The target is a carrier domain-containing protein from an unclassified Azospirillum.

Target sequence (residues cited without a prefix): MIVTQLVATVLKVEPSSVTSETSMKTTPEWDSLRHMELILAIEDRFGLILDGDEIACMTTVGSIHDVLRLKGVMQ

Starting antibody Fv (heavy chain H: and light chain L:, each numbered sequentially): VH: EVQLVQSGAEVKKPGESLRISCKGSGYTFTMFDISWVRQMPGKGLEWMGRIDPEDSDTNYSPSFQGHVTLSADKSISTAYLQWSSLKASDTAIYYCARSVKGFGGTFDSWGQGTLVTVSS VL: DIQMTQSPSSLSASVGDRVTITCRASQSIERFLNWYQQKPGKAPKLLIYAANRLQSGVPSRFSGRLSGTDFTLTISSLQPEDFATYYCQQFLDIPYTFGQGTKVEIK

Co-folded model of the target and the binder:
Amino acid sequence: MIVTQLVATVLKVEPSSVTSETSMKTTPEWDSLRHMELILAIEDRFGLILDGDEIACMTTVGSIHDVLRLKGVMQ
Amino acid sequence: EVQLVQSGAEVKKPGESLRISCKGSGYTFTMFDISWVRQMPGKGLEWMGRIDPEDSDTNYSPSFQGHVTLSADKSISTAYLQWSSLKASDTAIYYCARSVKGFGGTFDSWGQGTLVTVSS
Amino acid sequence: DIQMTQSPSSLSASVGDRVTITCRASQSIERFLNWYQQKPGKAPKLLIYAANRLQSGVPSRFSGRLSGTDFTLTISSLQPEDFATYYCQQFLDIPYTFGQGTKVEIK
Repeated sequence: MIVTQLVATVLKVEPSSVTSETSMKTTPEWDSLRHMELILAIEDRFGLILDGDEIACMTTVGSIHDVLRLKGVMQ
Repeated sequence: EVQLVQSGAEVKKPGESLRISCKGSGYTFTMFDISWVRQMPGKGLEWMGRIDPEDSDTNYSPSFQGHVTLSADKSISTAYLQWSSLKASDTAIYYCARSVKGFGGTFDSWGQGTLVTVSS
Repeated sequence: DIQMTQSPSSLSASVGDRVTITCRASQSIERFLNWYQQKPGKAPKLLIYAANRLQSGVPSRFSGRLSGTDFTLTISSLQPEDFATYYCQQFLDIPYTFGQGTKVEIK
């Protein structure tokens, strides 16, 4: 839910259009500039420092949740 | 651990060809771009270009377009920088560096550098 | 091409000093600015990405700040291992461009 809201805000899309399958590959609004902004928003929201390998995996809403869960900041 | 290991130093004459290599390990090679960066003796850093090892998509700095060729062999996790005809002004240290795709120009891991000396 | 003007070109400082290095972009680059450290004979090392984000494993005495097209790197208390050359680099658009470097030397 919090990730869905961050994604919708950064991409400037309707929150209702964001699902766990929403991906960088299939979402035109999710370009490389918005991806950087999203990663920064996630770092700020959860108090994290993400490394390049973690960021490389964060290309869908679902995989963002997976990384956050592994980092211990989400259930 | 992420490592980029470059081929050894080269001494060449003007007009000769050369290919130097950059082998990645400790990560999924095709998930990252490889860029090449030149540092001339006593000078700063210059971005030369990038390659996506997955599909060989490339971009070159206008300063290097047509002078060098970037390539990759993803089956051995290796990127290459190649000259068909070296110039004395190509004397420099050449670094490879990786970046997350979509983050193009943030180089979070670097090779050790390859010294290329071109003298007549 | 986006030009990055770095100042000073060199400075002398003592261990424990607060050091500030500045970098100015020729046009707006938002936060798309990185800082690198390079020691003689070594590859550059990423210190700070996106203007103010500390790379993993980098000591907290390093910090970055931005205001408009002006960016600063600050070392709050200089350590012996911090004597090096520092480069800023924009990554908004290709060709990616670096500042000319700032050499930090022991006083």

All structures here are computed, and every verdict on binding comes from a prediction of the interface rather than a measurement.

## Design 1

With H:F32->Y and H:R98->T, predicted affinity is lower, and the starting design remains the incumbent. H:F32 in CDR-H1 rests on G52, D53 and A56, while H:R98 in CDR-H3 forms a salt bridge with D53. Threonine cannot keep that charge pair, but the variant has no reliable pose to show which substitution matters.

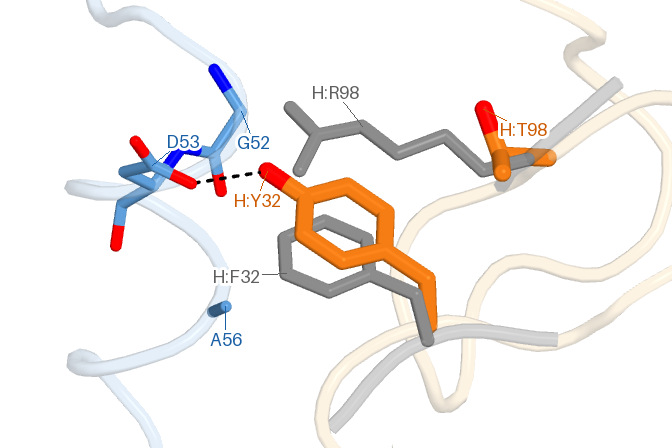
H:F32->Y and H:R98->T beside G52, D53 and A56, with old side chains gray, new ones orange and target residues blue. Here and below, any dashes link polar atoms that lie close in one sampled model; a bond that most other predictions lack is treated as absent in the text.

## Design 2

Combining H:F32->D, H:D108->L and L:R53->F greatly underperforms in silico. L:R53 in CDR-L2 pairs with E43 and D44, lies against L40 and hydrogen-bonds to its backbone; H:D108 only grazes G52. The new pose is uncertain, but removing a positive partner for two acids while adding an acid near D53 plausibly worsens the electrostatics.

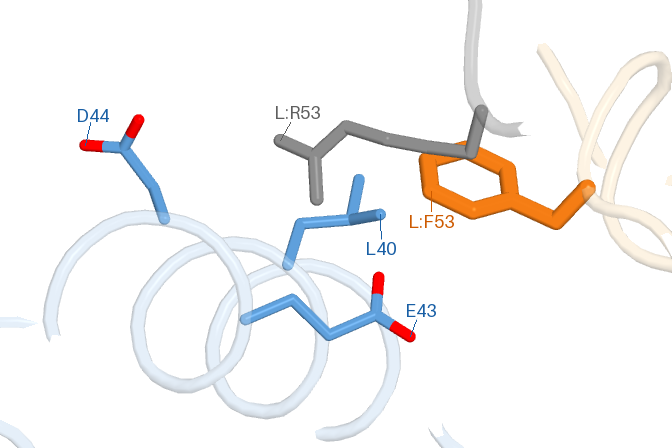
L:R53->F with L40, E43 and D44.

## Design 3

H:F32->P with L:L54->I comes out behind in the prediction. No dependable pose emerges. L:L54 in CDR-L2 hardly reaches I49, so suspicion falls more on proline, which removes the ring covering G52 and constrains the loop backbone.

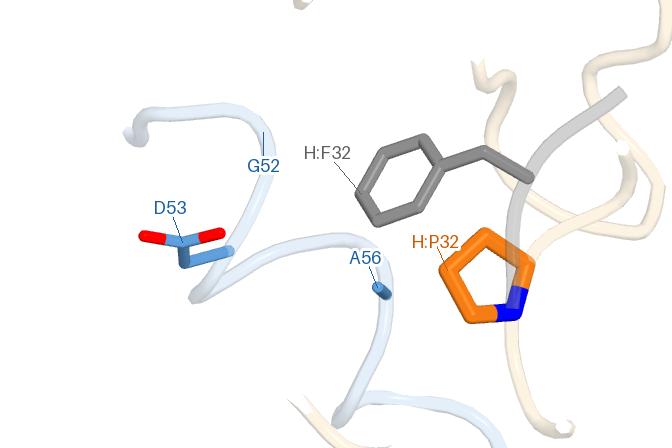
H:F32->P with G52, D53 and A56.

## Design 4

Predicted affinity is lower for H:M31->S plus H:F32->Y. These CDR-H1 neighbors both touch A56 in the incumbent. Serine may be too short to keep methionine's contact, though the variant cannot be placed with confidence.

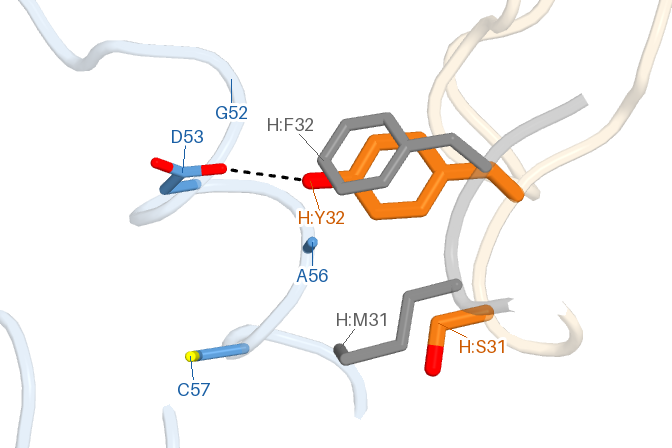
H:M31->S and H:F32->Y near G52, D53, A56 and C57.

## Design 5

H:T28->N and H:G102->N together come out ahead in the prediction, and both enter the new incumbent. Position H:28 in CDR-H1 has no lasting target contact before or after. In CDR-H3, a glycine that merely brushes S32 becomes an asparagine resting on M24. Elsewhere, L:R31 gains a salt bridge with D44, and framework residue L:Y49 settles against E43 and I49. The added side chain may help seat the whole Fv, although neither substitution is tested alone.

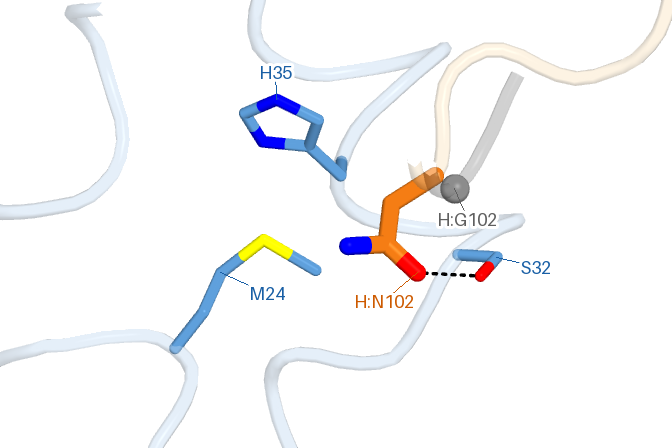
H:G102->N with M24, S32 and H35.

## Design 6

The pair H:M31->S and H:V100->N falls far behind in the prediction. In the incumbent, H:M31 touches A56 and C57, and H:V100 in CDR-H3 covers G52, I55 and A56. The variant's pose is unresolved, but an amide on that nonpolar patch would probably shed water without finding hydrogen-bond partners.

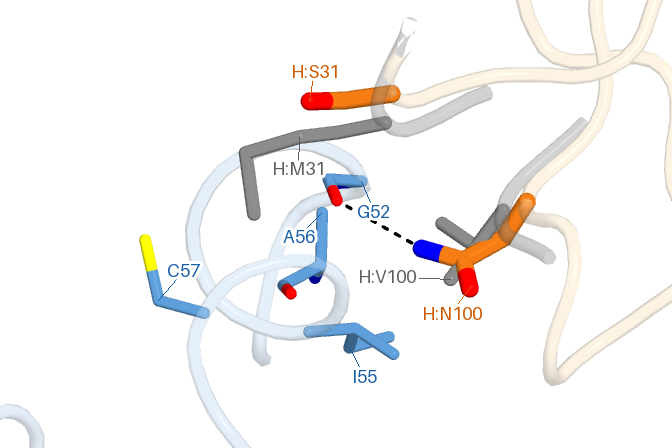
H:M31->S and H:V100->N beside G52, I55, A56 and C57.

## Design 7

On its own, H:F103->D gives much lower predicted affinity. This CDR-H3 ring lies against M36, I39 and I55, and without it no convincing complex is modelled. Aspartate offers little nonpolar surface and would bring a charge among hydrophobic side chains, which likely explains the loss.

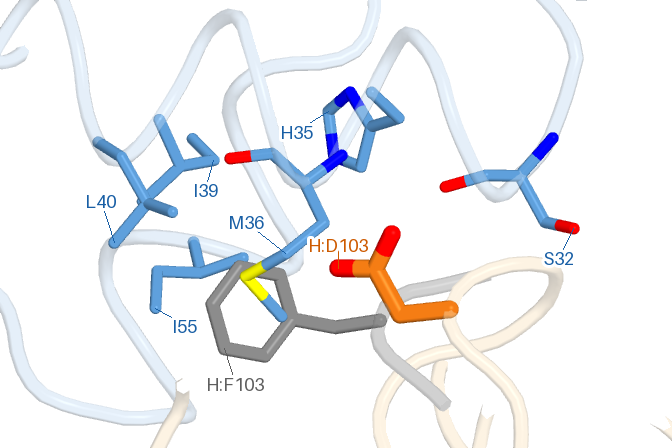
H:F103->D with S32, H35, M36, I39, L40 and I55.

## Design 8

A design carrying H:G104->T, L:E30->Q and L:L92->G underperforms in silico. Glutamine in CDR-L1 removes the like-charge approach of L:E30 to E37, but scarcely touches that residue. Faint contacts from H:104 to M36 and from L:92 in CDR-L3 to L33 disappear, as do the L:R31 salt bridge with D44 and the H:M31 contact with C57. These scattered losses may outweigh any relief from repulsion.

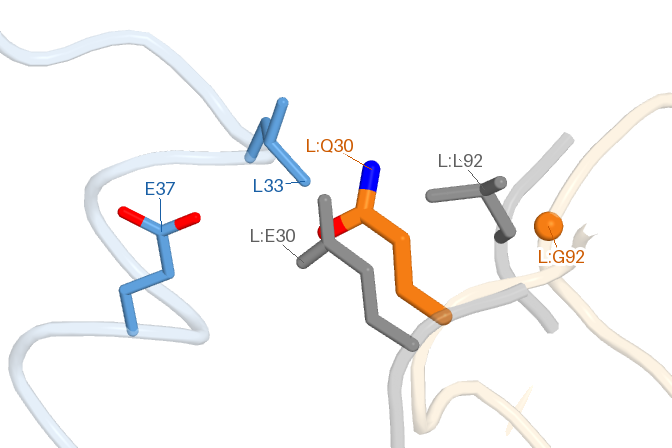
L:E30->Q and L:L92->G with L33 and E37.

## Design 9

For H:R98->H with L:R31->Y, predicted affinity is far lower. The arginines pair with D53 and D44 respectively, and L:R31 in CDR-L1 also leans on L40. Neither tyrosine nor mostly neutral histidine supplies a comparable charge, a possible cause that the uncertain pose cannot confirm.

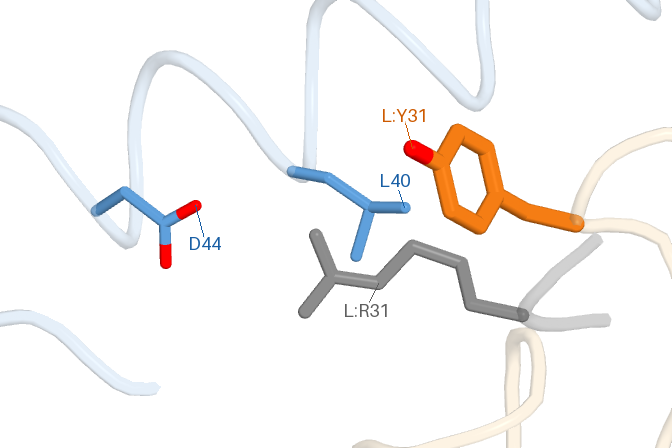
L:R31->Y with L40 and D44.

## Design 10

H:M31->S, H:N102->G and H:D108->A leave the design well behind the incumbent in the prediction, by a large margin. All three trim side chains, which previously reach A56 and C57, M24, and marginally G52. Lost packing is a reasonable inference, but no trustworthy pose apportions it.

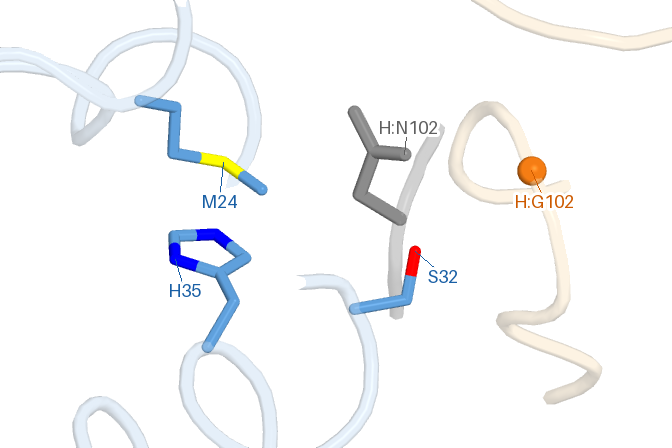
H:N102->G laid onto the earlier design's pose, near M24, S32 and H35.

## Design 11

The combination of H:F32->Y, H:V100->I and H:F103->Y strongly outperforms in silico, and all three are carried into the new incumbent. H:I100 covers G52, I55 and A56 as valine does, with an extra carbon. H:Y103 keeps M36, I39 and I55 and adds H35, while H:Y32 retains only G52. Across the light chain, L:E30 gains a salt bridge with R34, L:F32 meets E37 and L:F91 meets L33.

H:R98 loses its D53 salt bridge, which is therefore dispensable here, and the contacts of H:M31 with C57 and L:R31 with L40 also go. Slightly larger side chains of similar character may improve the overall fit. Since H:F32->Y also appears in designs 1 and 4, its companions evidently matter.

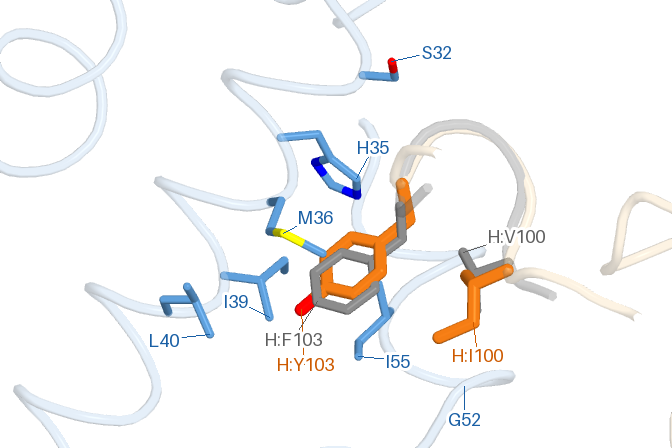
H:V100->I and H:F103->Y among H35, M36, I39, G52, I55 and nearby residues.

## Design 12

H:M31->F, H:Y103->F and L:F91->W leave predicted affinity essentially unchanged, so the incumbent stays. H:F103 touches the same residues as tyrosine, and L:W91 in CDR-L3 still covers L33 and M36. H:F31 extends from A56 to D53 and C57. Other gains include a hydrogen bond from H:Y32 to D53, while L:F32 leaves E37. The ring at H:103 seems to matter more than its hydroxyl, unless the substitutions offset one another.

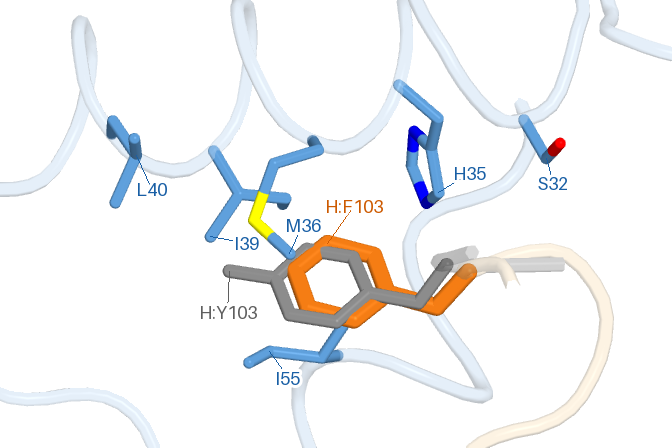
H:Y103->F with S32, H35, M36, I39, L40 and I55.

## Design 13

Predicted affinity is higher with H:M31->N alone, and this design becomes the incumbent. Asparagine preserves the contact with A56 and adds a hydrogen bond to D53. A short, neutral amide appears well matched to a spot where a small nonpolar residue adjoins a carboxylate.

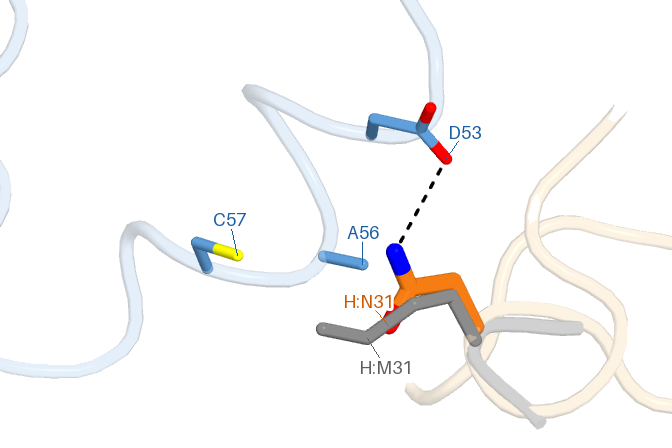
H:M31->N with D53, A56 and C57.

## Design 14

H:Y32->S, H:Y103->R and H:T106->S come out far behind in the prediction. H:T106 in CDR-H3 only skims M36, whereas the tyrosines cover G52 and the patch of H35, M36, I39 and I55. The pose is indeterminate, but losing both rings and putting a charge on that patch probably costs most.

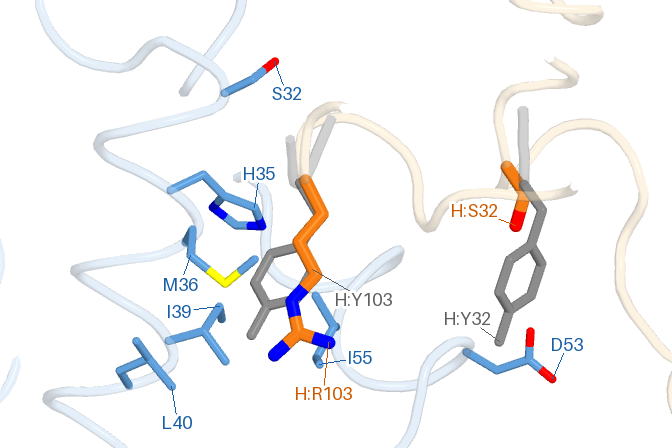
H:Y32->S and H:Y103->R near H35, M36, I39, D53, I55 and neighboring residues.

## Design 15

Together, H:N31->Y and H:Y32->Q underperform severely in silico. They remove the amide bonded to D53 and the ring over G52, and yield no credible pose. Design 12 tolerates a ring at H:31, which hints that H:32 is the more sensitive position.

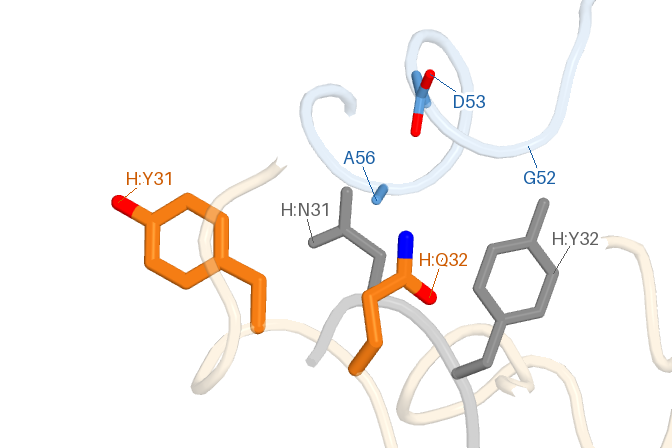
H:N31->Y and H:Y32->Q with G52, D53 and A56.

## Design 16

The single substitution H:N31->K has lower predicted affinity. Lysine still touches A56, but loses the hydrogen bond to D53 and forms no salt bridge in its place. Opposite charge is apparently insufficient when the side chain's length and geometry do not suit the partner.

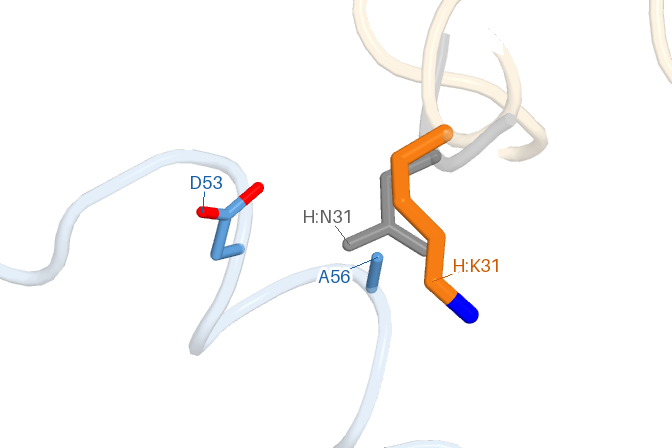
H:N31->K with D53 and A56.

## Design 17

With H:N31->R, H:Y103->T and L:F91->L, predicted affinity is much lower. Arginine, like lysine, keeps A56 but misses D53. H:T103 retains only M36, while L:L91 gives up M36 and just grazes L33. L:F32 also leaves E37. New contacts from L:R31 to L40 and L:L92 to L33 seem unable to repay the lost aromatic packing and hydrogen bond.

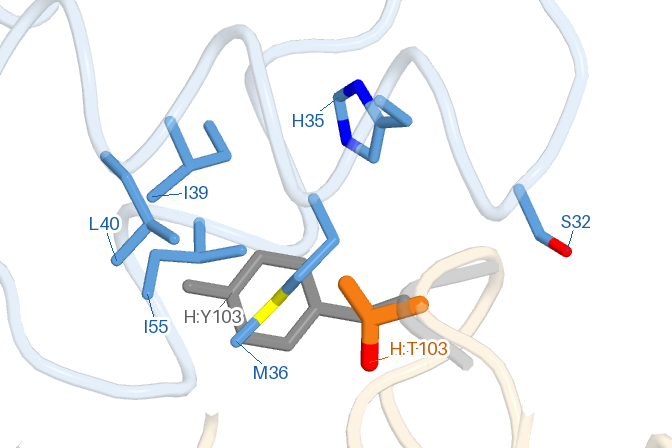
H:Y103->T with S32, H35, M36, I39, L40 and I55.

## Design 18

L:I94->T finishes about level in the prediction and is not retained. Neither side chain at this CDR-L3 position makes persistent contact with the target, which probably explains the indifference.

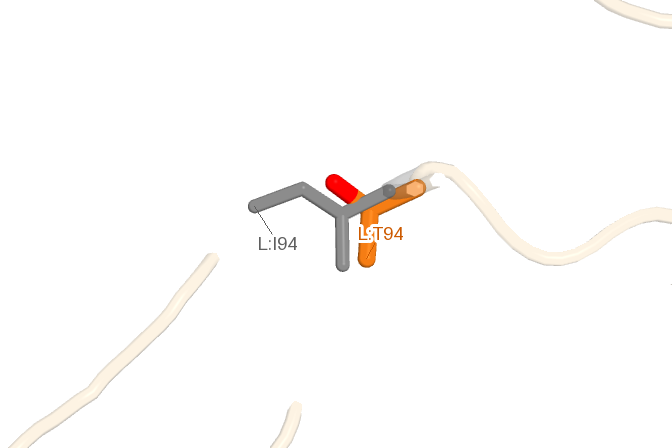
L:I94->T, with no target residue close enough to be drawn.

## What the target favors

The overall best is design 13, with a confidently modelled interface and much higher predicted affinity than the start. It carries H:T28->N, H:M31->N, H:F32->Y, H:V100->I, H:G102->N and H:F103->Y.

Final sequence: VH: EVQLVQSGAEVKKPGESLRISCKGSGYNFTNYDISWVRQMPGKGLEWMGRIDPEDSDTNYSPSFQGHVTLSADKSISTAYLQWSSLKASDTAIYYCARSIKNYGGTFDSWGQGTLVTVSS VL: DIQMTQSPSSLSASVGDRVTITCRASQSIERFLNWYQQKPGKAPKLLIYAANRLQSGVPSRFSGRLSGTDFTLTISSLQPEDFATYYCQQFLDIPYTFGQGTKVEIK

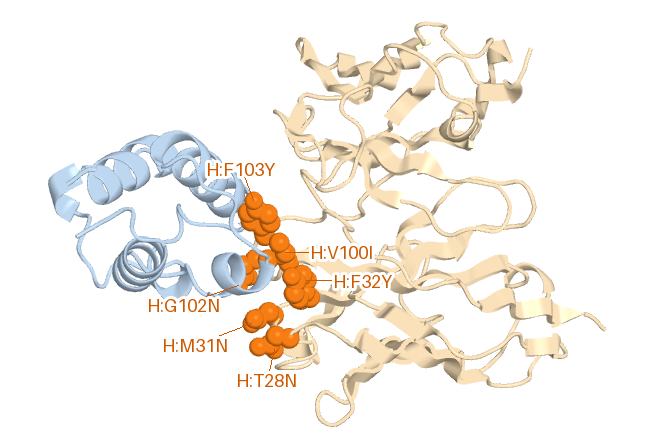
The final complex, with the target pale blue, the binder pale orange and side chains that differ from the start as orange spheres.

The predictions favor hydrophobic coverage of the target's helices: an aromatic ring at H:103 against H35, M36, I39 and I55, a branched nonpolar residue at H:100 over G52, I55 and A56, and a ring at H:32 on G52. Aromatic L:32 and L:91 extend this coverage across L33 and M36.

Around that core, the favored design places polar groups precisely. H:N31 hydrogen-bonds to D53, H:N102 rests on M24, L:R53 pairs with D44 and L:E30 pairs with R34, despite lying near E37.

The clearest things to avoid, by these predictions, are an acid at H:103 and lysine in place of asparagine at H:31. Designs that give up the core rings, make H:100 polar or remove arginines facing the target's acids also fare poorly, although that evidence comes from combined substitutions.